Changing a nanobody against an ArnR1-like winged helix-turn-helix protein

The target is an ArnR1-like winged helix-turn-helix domain-containing protein from the TACK group, or possibly one domain of it: MRQSLRALCSWQAFLVAEGAKALGQSEKSYRSKLRIYFDILKAIELDGAAKPTHIMYKANLSYERLSKYLEELLASGLIQVLQNDEAKLYTLSTKGKKFVKEVEKAIRFVSAFGIEI

The starting nanobody, numbered sequentially rather than by an antibody scheme, is: EVQLAESGGGLVEPGGSLRLSCAASGRTDSGSYMGWGRQAPGKQRELVATIKKNNTKLYVDSVKGRFTISRDNAKNTVYLQMNSLKPEDTAVYYCNAKFQDYDDYDHDSWGQGTQVTVSS

The two are predicted to dock like this:
């Protein structure tokens, strides 16, 4: 069964409008500090030991903002720095792994009630 | 499953040296990362040094320049050469293997630990 050309064009216009609306909402949305920390820690967890540039990409942060958050996470004992003369990598501490696990549980729990963190 | 056996701990004076060894055995191929962590009394376990599959070696700042990680693939053994030891290096040292397959944080393996005490 083939849709008419007119109907198909209407679907394409609808999909473009939905995509534009989603992008607009994403551009205006601000993450809580807890969500930003979680996104950083999760990016580090997935890599095992993560480069700053890869964390920037996965957590959607500028270098300046990421640097500030990484300092805070180091001070809280949630991450460690591993480095040599050529490379600097971040890894989760024992506390950091527990933090991620507990926040994941909290996200799942509140999502059951339609709440987003 | 991988089994990790540490050795080489002991009592040493400040400024002294120790060499830790970790023999790996088991049914799993070598992990993406091998390394050493330590846990001092009342503190969380922290990574100290790691060696990647490609021989990249990485250290925390507190041991950089004093500790050297190395690997002997023929013996399936990872070493930690610890020089210029300080009292704050006193801890139980654990060998670590980390596998980076799918969701690799679930595949951490740790040995039973070997005590290092730096005291006069």
């Amino acid at each position: 069964m083939r849709q008419s050309l007119r109907a198909l064009c209407s679907w394409q216009a609808f999909l473009v409008a939905e995509g534009a609306k989603a992008l607009g909402q994403s551009e205006k949305s601000y993450r809580s500090k807890l969500r930003i920390y979680f996104d950083i820690l999760k990016a580090i967890e997935l890599d095992g030991a993560a480069k700053p540039t890869h964390i920037m990409y996965k957590a959607n942060l500028s270098y300046e903002r990421l640097s500030k958050y990484l300092e805070e996470l180091l001070a809280s004992g949630l991450i460690q720095v591993l480095q040599n003369d050529e490379a600097k990598l971040y890894t989760l501490s024992t506390k950091g792994k527990k933090f991620v696990k507990e926040v994941e549980k909290a996200i799942r729990f509140v999502s059951a009630f339609g709440i987003e963190i | 499953e991988v089994q990790l056996a540490e050795s080489g701990g002991g009592l040493v004076e400040p400024g002294g040296s120790l060499r830790l060894s970790c023999a790996a055995s088991g049914r799993t191929d070598s992990g993406s990362y091998m390394g050493w962590g330590r846990q001092a009394p009342g503190k969380q376990r922290e990574l100290v040094a790691t060696i990647k599959k490609n021989n990249t070696k990485l250290y925390v700042d507190s041991v950089k320049g004093r500790f050297t990680i190395s690997r002997d693939n023929a013996k399936n053994t990872v070493y930690l050469q610890m020089n210029s030891l300080k009292p704050e290096d006193t801890a139980v040292y654990y060998c670590n293997a980390k596998f980076q397959d799918y969701d690799d944080y679930d595949h951490d393996s740790w040995g039973q630990g070997t005590q290092v005490t730096v005291s006069s």

All structures and binding outcomes here are computed predictions, and none comes from an experiment.

Should L58I+Y59G go into the affinity-maturation round?

Prediction: No; the pair seems to undermine binding. In the starting binder's CDR2, Leu58 packs against target Leu82, Gln83, Asn84 and Leu89, while Tyr59 forms a backbone-to-backbone hydrogen bond with target Gln83. The mutant cannot be placed reliably on the target. Isoleucine's different branching or glycine's flexibility could disturb this pairing, but the two effects cannot be separated here.

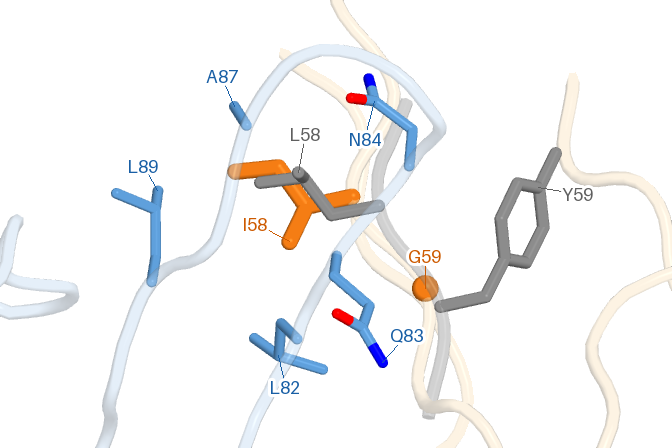
L58I+Y59G laid onto the earlier pose near target Leu82, Gln83, Asn84 and Leu89, with old side chains gray, new ones orange and target residues blue. Dashes in these pictures mark polar contacts in a single prediction; only those that persist from model to model count as bonds in the text.

Would you expect Y59F to help this binder engage the target?

Prediction: No, engagement seems about the same. Phe59 keeps the backbone hydrogen bond to target Gln83. Only the hydroxyl is removed, and it appears dispensable. The starting design remains the running best.

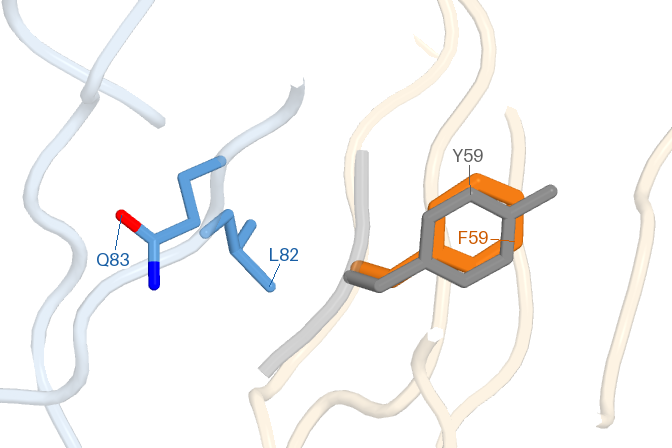
Y59F beside target Leu82 and Gln83.

I need a binder at least as good as the running best. Does D104Y clear that bar?

Prediction: Yes, and surpasses it. Asp104 in CDR3 only grazes target Leu46, and Tyr104 has no consistent contact. Elsewhere, binder Leu47 stops packing on target Thr91, and binder Asp106 comes near the like-charged target Glu45. These contacts do not explain the gain, though shedding a negative charge may suit a loop facing an acidic patch. D104Y joins the running best.

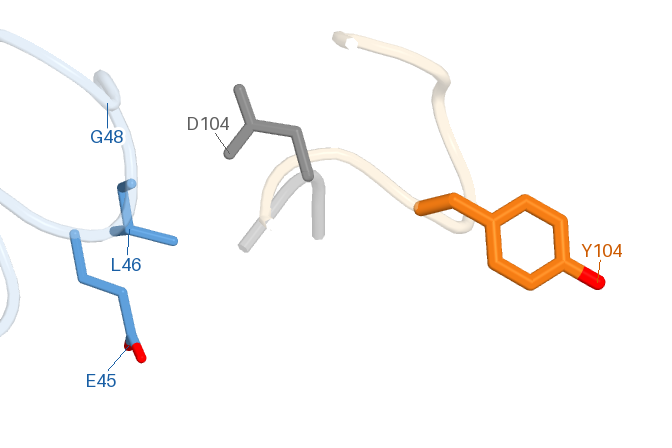
D104Y with target Glu45, Leu46 and Gly48.

Is K57L affinity-enhancing, affinity-reducing or affinity-neutral?

Prediction: Affinity-reducing. Lys57 in CDR2 hydrogen-bonds through its backbone to target Asn84, and with leucine the model finds no dependable pose. Leucine has the same backbone groups, so that bond alone does not account for the loss.

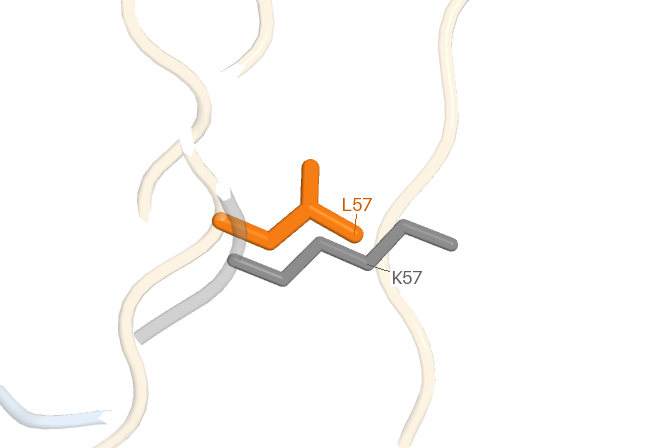
K57L, with no target residue near enough to be drawn.

Does Y59K belong in the affinity-maturation round?

Prediction: No; it seems to undermine binding severely. The running best pairs the backbone of Tyr59 with target Gln83, whereas the mutant's placement is uncertain. Since phenylalanine is tolerated, the aromatic ring may support this stretch of CDR2 in a way that a flexible, charged chain cannot.

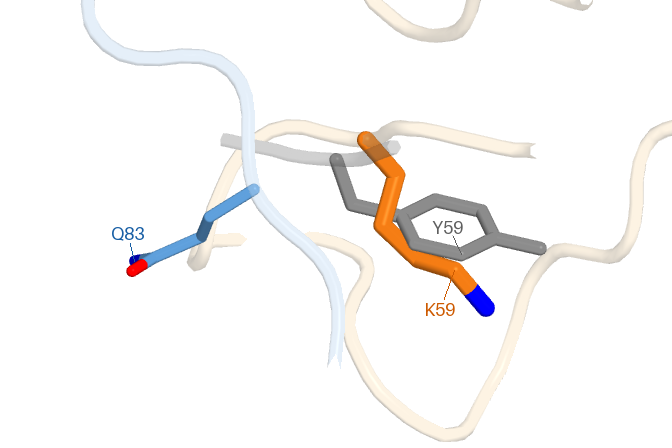
Y59K beside target Gln83.

Would you expect K52F to improve engagement?

Prediction: No, it should hinder engagement greatly. Lys52 in CDR2 makes only glancing contact with target Leu89, yet the mutant has no trustworthy pose. A nearby leucine might seem to invite a hydrophobic partner, but the rigid ring may not fit, or the lysine's charge may matter.

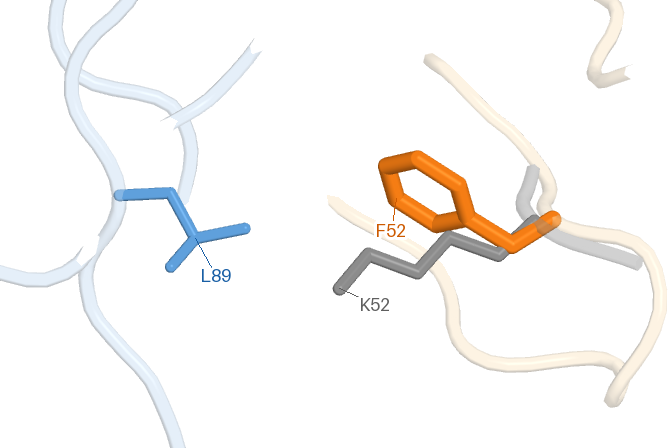
K52F laid onto the earlier pose near target Leu89.

Is the T50Q mutant at least as good as the running best?

Prediction: No, it falls short. Thr50 in CDR2 brushes target Leu82, and the longer Gln50 packs against it, but the binder shifts. Its Lys52 gains a hydrogen bond to the backbone of target Ala49, and its Asp106 leaves target Glu45. Meanwhile, binder Tyr33 loses its packing on target Ala49, and binder Leu58 its packing on target Asn84. The extra length seems to improve one contact at the expense of the surrounding fit.

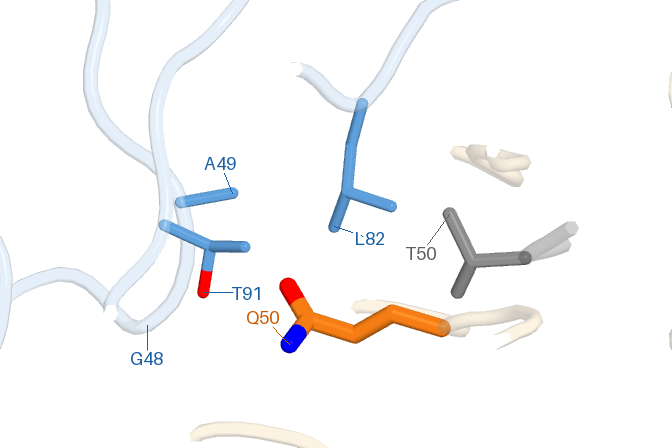
T50Q with target Gly48, Ala49, Leu82 and Thr91.

How would you categorise the effect of Y59G alone on affinity?

Prediction: Strongly affinity-reducing. The well-defined pose, with Tyr59 bonded to target Gln83, gives way to an uncertain one. Glycine can make that backbone bond in principle, but may leave the strand too loose to hold it. This change could therefore account for the L58I+Y59G result, leaving L58I itself unjudged.

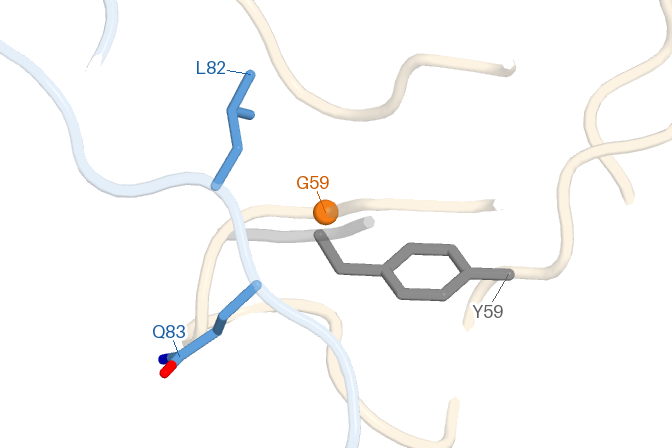
Y59G beside target Leu82 and Gln83.

Should Y33R be taken into affinity maturation?

Prediction: No; it seems to weaken binding. Tyr33 in CDR1 packs on Ala49 in a target loop, and the arginine mutant does not settle convincingly on the target. A long, charged side chain is probably a poor partner for alanine's small nonpolar surface.

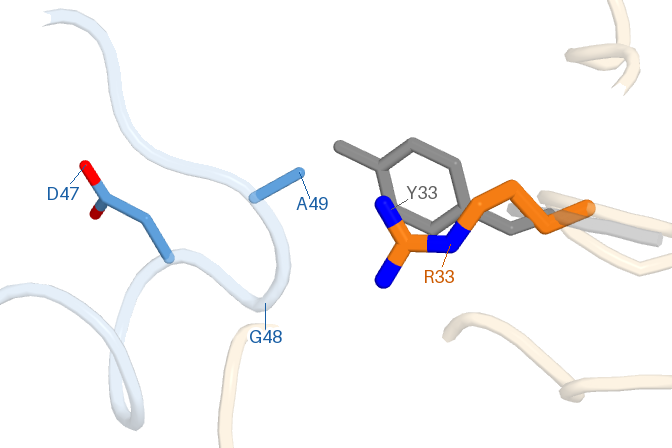
Y33R with target Asp47, Gly48 and Ala49.

Would you expect Y33L to help the binder engage the target?

Prediction: Yes, it should help. Where Tyr33 packs on target Ala49, Leu33 touches it only lightly, so the gain does not come from closer contact. Taken with the arginine result, this suggests that a compact nonpolar side chain best accommodates the target loop. Y33L is carried forward alongside D104Y.

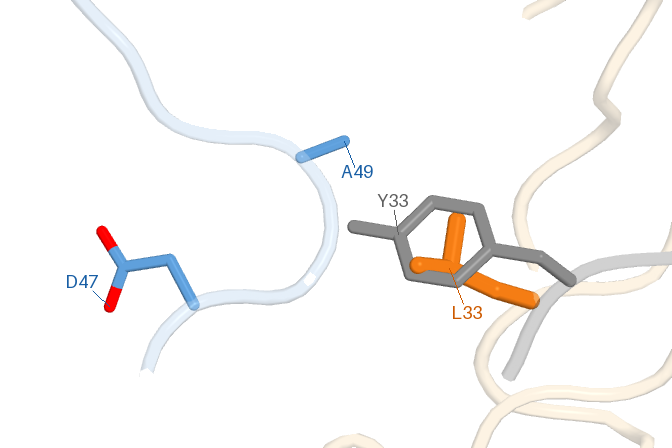
Y33L with target Asp47 and Ala49.

Does L33Y+Y59F at least match the running best?

Prediction: No, it falls short. Binder Tyr33 resumes packing on target Ala49, and Phe59 retains the backbone bond to target Gln83. Y59F alone made little difference earlier, so undoing the favorable leucine change is the likelier cause.

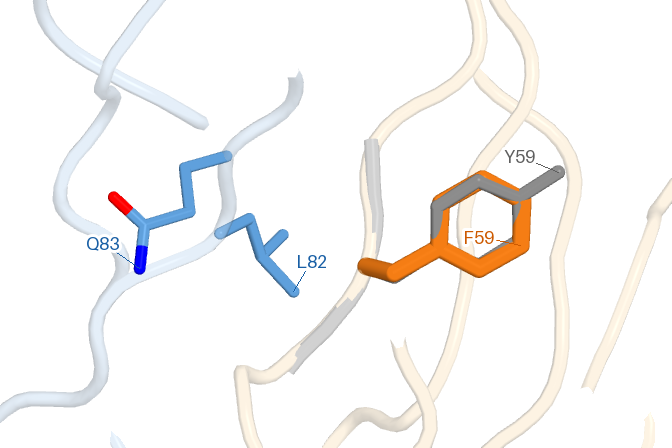
The Y59F change of this mutant beside target Leu82 and Gln83.

Does L58F+Y59I enhance affinity, reduce it or leave it unchanged?

Prediction: It reduces affinity sharply. In the running best, Leu58 lies against target Leu82, Gln83, Asn84 and Leu89, and Tyr59 pairs with target Gln83. The mutant yields no credible pose. Phenylalanine may crowd the first site, and isoleucine removes the ring from the second, but neither change is tested alone.

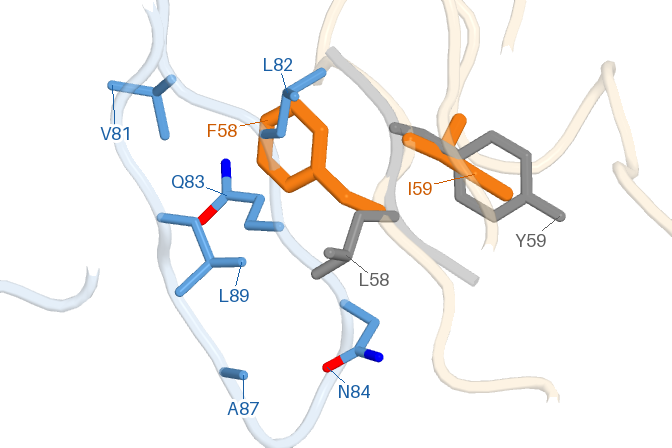
L58F+Y59I laid onto the earlier pose near target Val81 to Asn84, Ala87 and Leu89.

Should Y105T go into the affinity-maturation round?

Prediction: No; it seems to undermine binding badly. Tyr105 in CDR3 packs on target Glu45 in the starting design, but has no persistent contact in the running best, and neither does Thr105. Direct contacts leave this large loss unexplained, although the ring may help shape the loop.

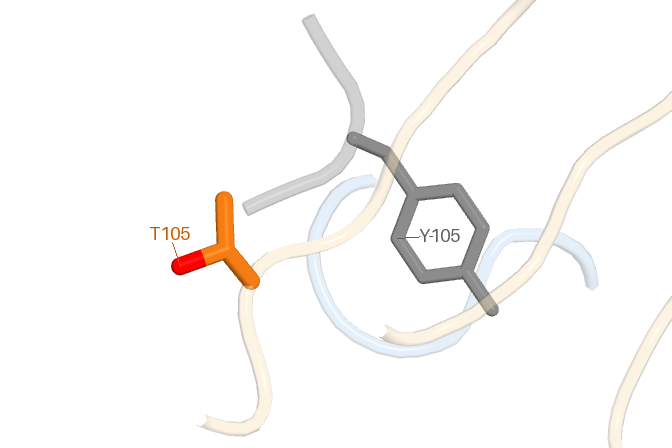
Y105T, with the old binder laid onto the new pose and no target residue near enough to be drawn.

Would you expect K52M+D106Y to aid engagement?

Prediction: No, it should hinder engagement considerably. Binder Lys52 just reaches target Leu89, and binder Asp106 sits near the like-charged target Glu45. Removing that repulsion sounds helpful, yet the mutant's pose is unreliable. Both mutants that replace Lys52 fare very poorly, which hints that the lysine matters, but D106Y may also contribute here.

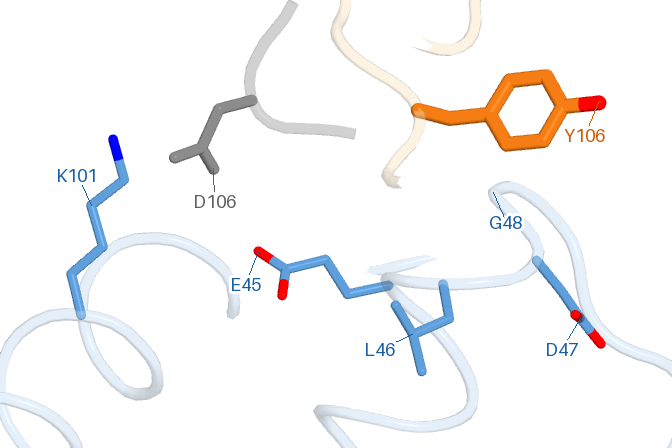
The D106Y change laid onto the earlier pose near target Glu45, Leu46, Asp47, Gly48 and Lys101.

I need a binder that at least equals the running best. Does K98W qualify?

Prediction: Yes, and surpasses it by a wide margin. Lys98 in CDR3 lies close to target Lys97, putting two positive charges together. Trp98 instead packs against target Leu46, Asp47 and Gly48, where a helix runs into a loop. The gain plausibly combines relief from repulsion with a broad ring that covers this surface. K98W enters the running best.

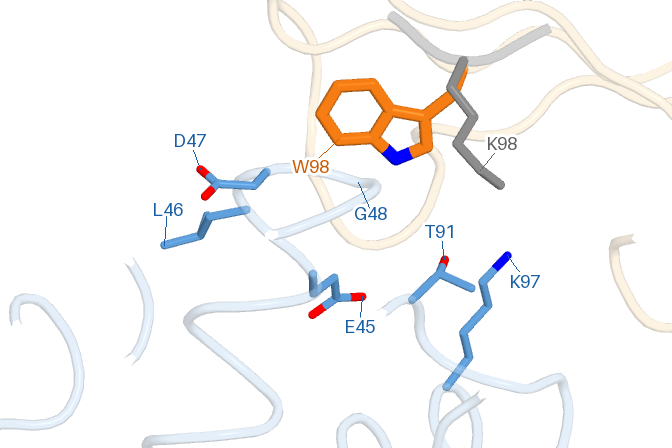
K98W with target Glu45, Leu46, Asp47, Gly48, Thr91 and Lys97.

Is N54D+Q100R affinity-enhancing, affinity-reducing or affinity-neutral?

Prediction: Affinity-enhancing. Binder position 54 in CDR2 has no lasting target contact as either residue. In CDR3, Gln100 only skims target Leu46, while Arg100 hydrogen-bonds to its backbone, as suits a long hydrogen-bond donor near a helix end. Binder Trp98 adds packing on target Glu45, Leu92 and Lys97, while framework Gln44 loses its contacts with target Thr94 and Lys95. Arginine offers the more visible explanation, but neither change is isolated, and both are kept.

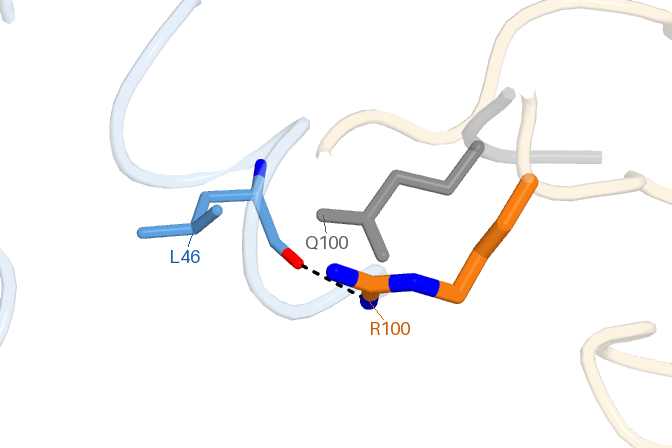
The Q100R change beside target Leu46, with the old binder laid onto the new pose.

The best design overall carries Y33L+N54D+K98W+Q100R+D104Y. It has a confidently modelled interface and is predicted to bind far better than the start: EVQLAESGGGLVEPGGSLRLSCAASGRTDSGSLMGWGRQAPGKQRELVATIKKDNTKLYVDSVKGRFTISRDNAKNTVYLQMNSLKPEDTAVYYCNAWFRDYDYYDHDSWGQGTQVTVSS

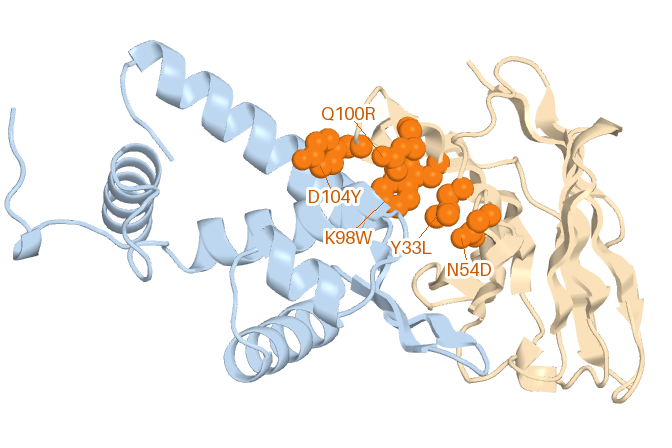
The final complex, with the target pale blue, the binder pale orange and side chains that differ from the start as orange spheres.

The predictions favor a binder that holds two regions of this target. One is the strand running from target Gln80 to Asn84. Binder Leu47, Tyr59 and Lys57 use their backbones to hydrogen-bond with target Gln80, Gln83 and Asn84, respectively, while binder Leu58 packs across target Leu82 to Asn84 and Leu89. Binder Lys64 adds a salt bridge to target Asp85. The favored side chains here are an aromatic at 59, a small threonine at 50, the original leucine at 58, and lysines at 52 and 57. In the final model, binder Lys52 bonds to the backbone of target Ala49.

The other region spans target Lys42 to Gly48, together with Leu92, Lys97 and Lys101. It favors aromatic packing from binder Trp98, Tyr104 and Tyr105, all of which contact the target in the final model, with compact Leu33 against target Gly48. Binder Arg100 bonds to the backbone of target Leu46, and binder Asp106 and Asp108 form salt bridges with target Lys101 and Lys97, respectively.

The predictions disfavor a lysine at binder position 98 facing target Lys97, arginine at 33, the longer glutamine at 50, hydrophobic replacements for Lys52 or Lys57, and loss of the ring at 59 or 105, even when that ring shows no direct contact.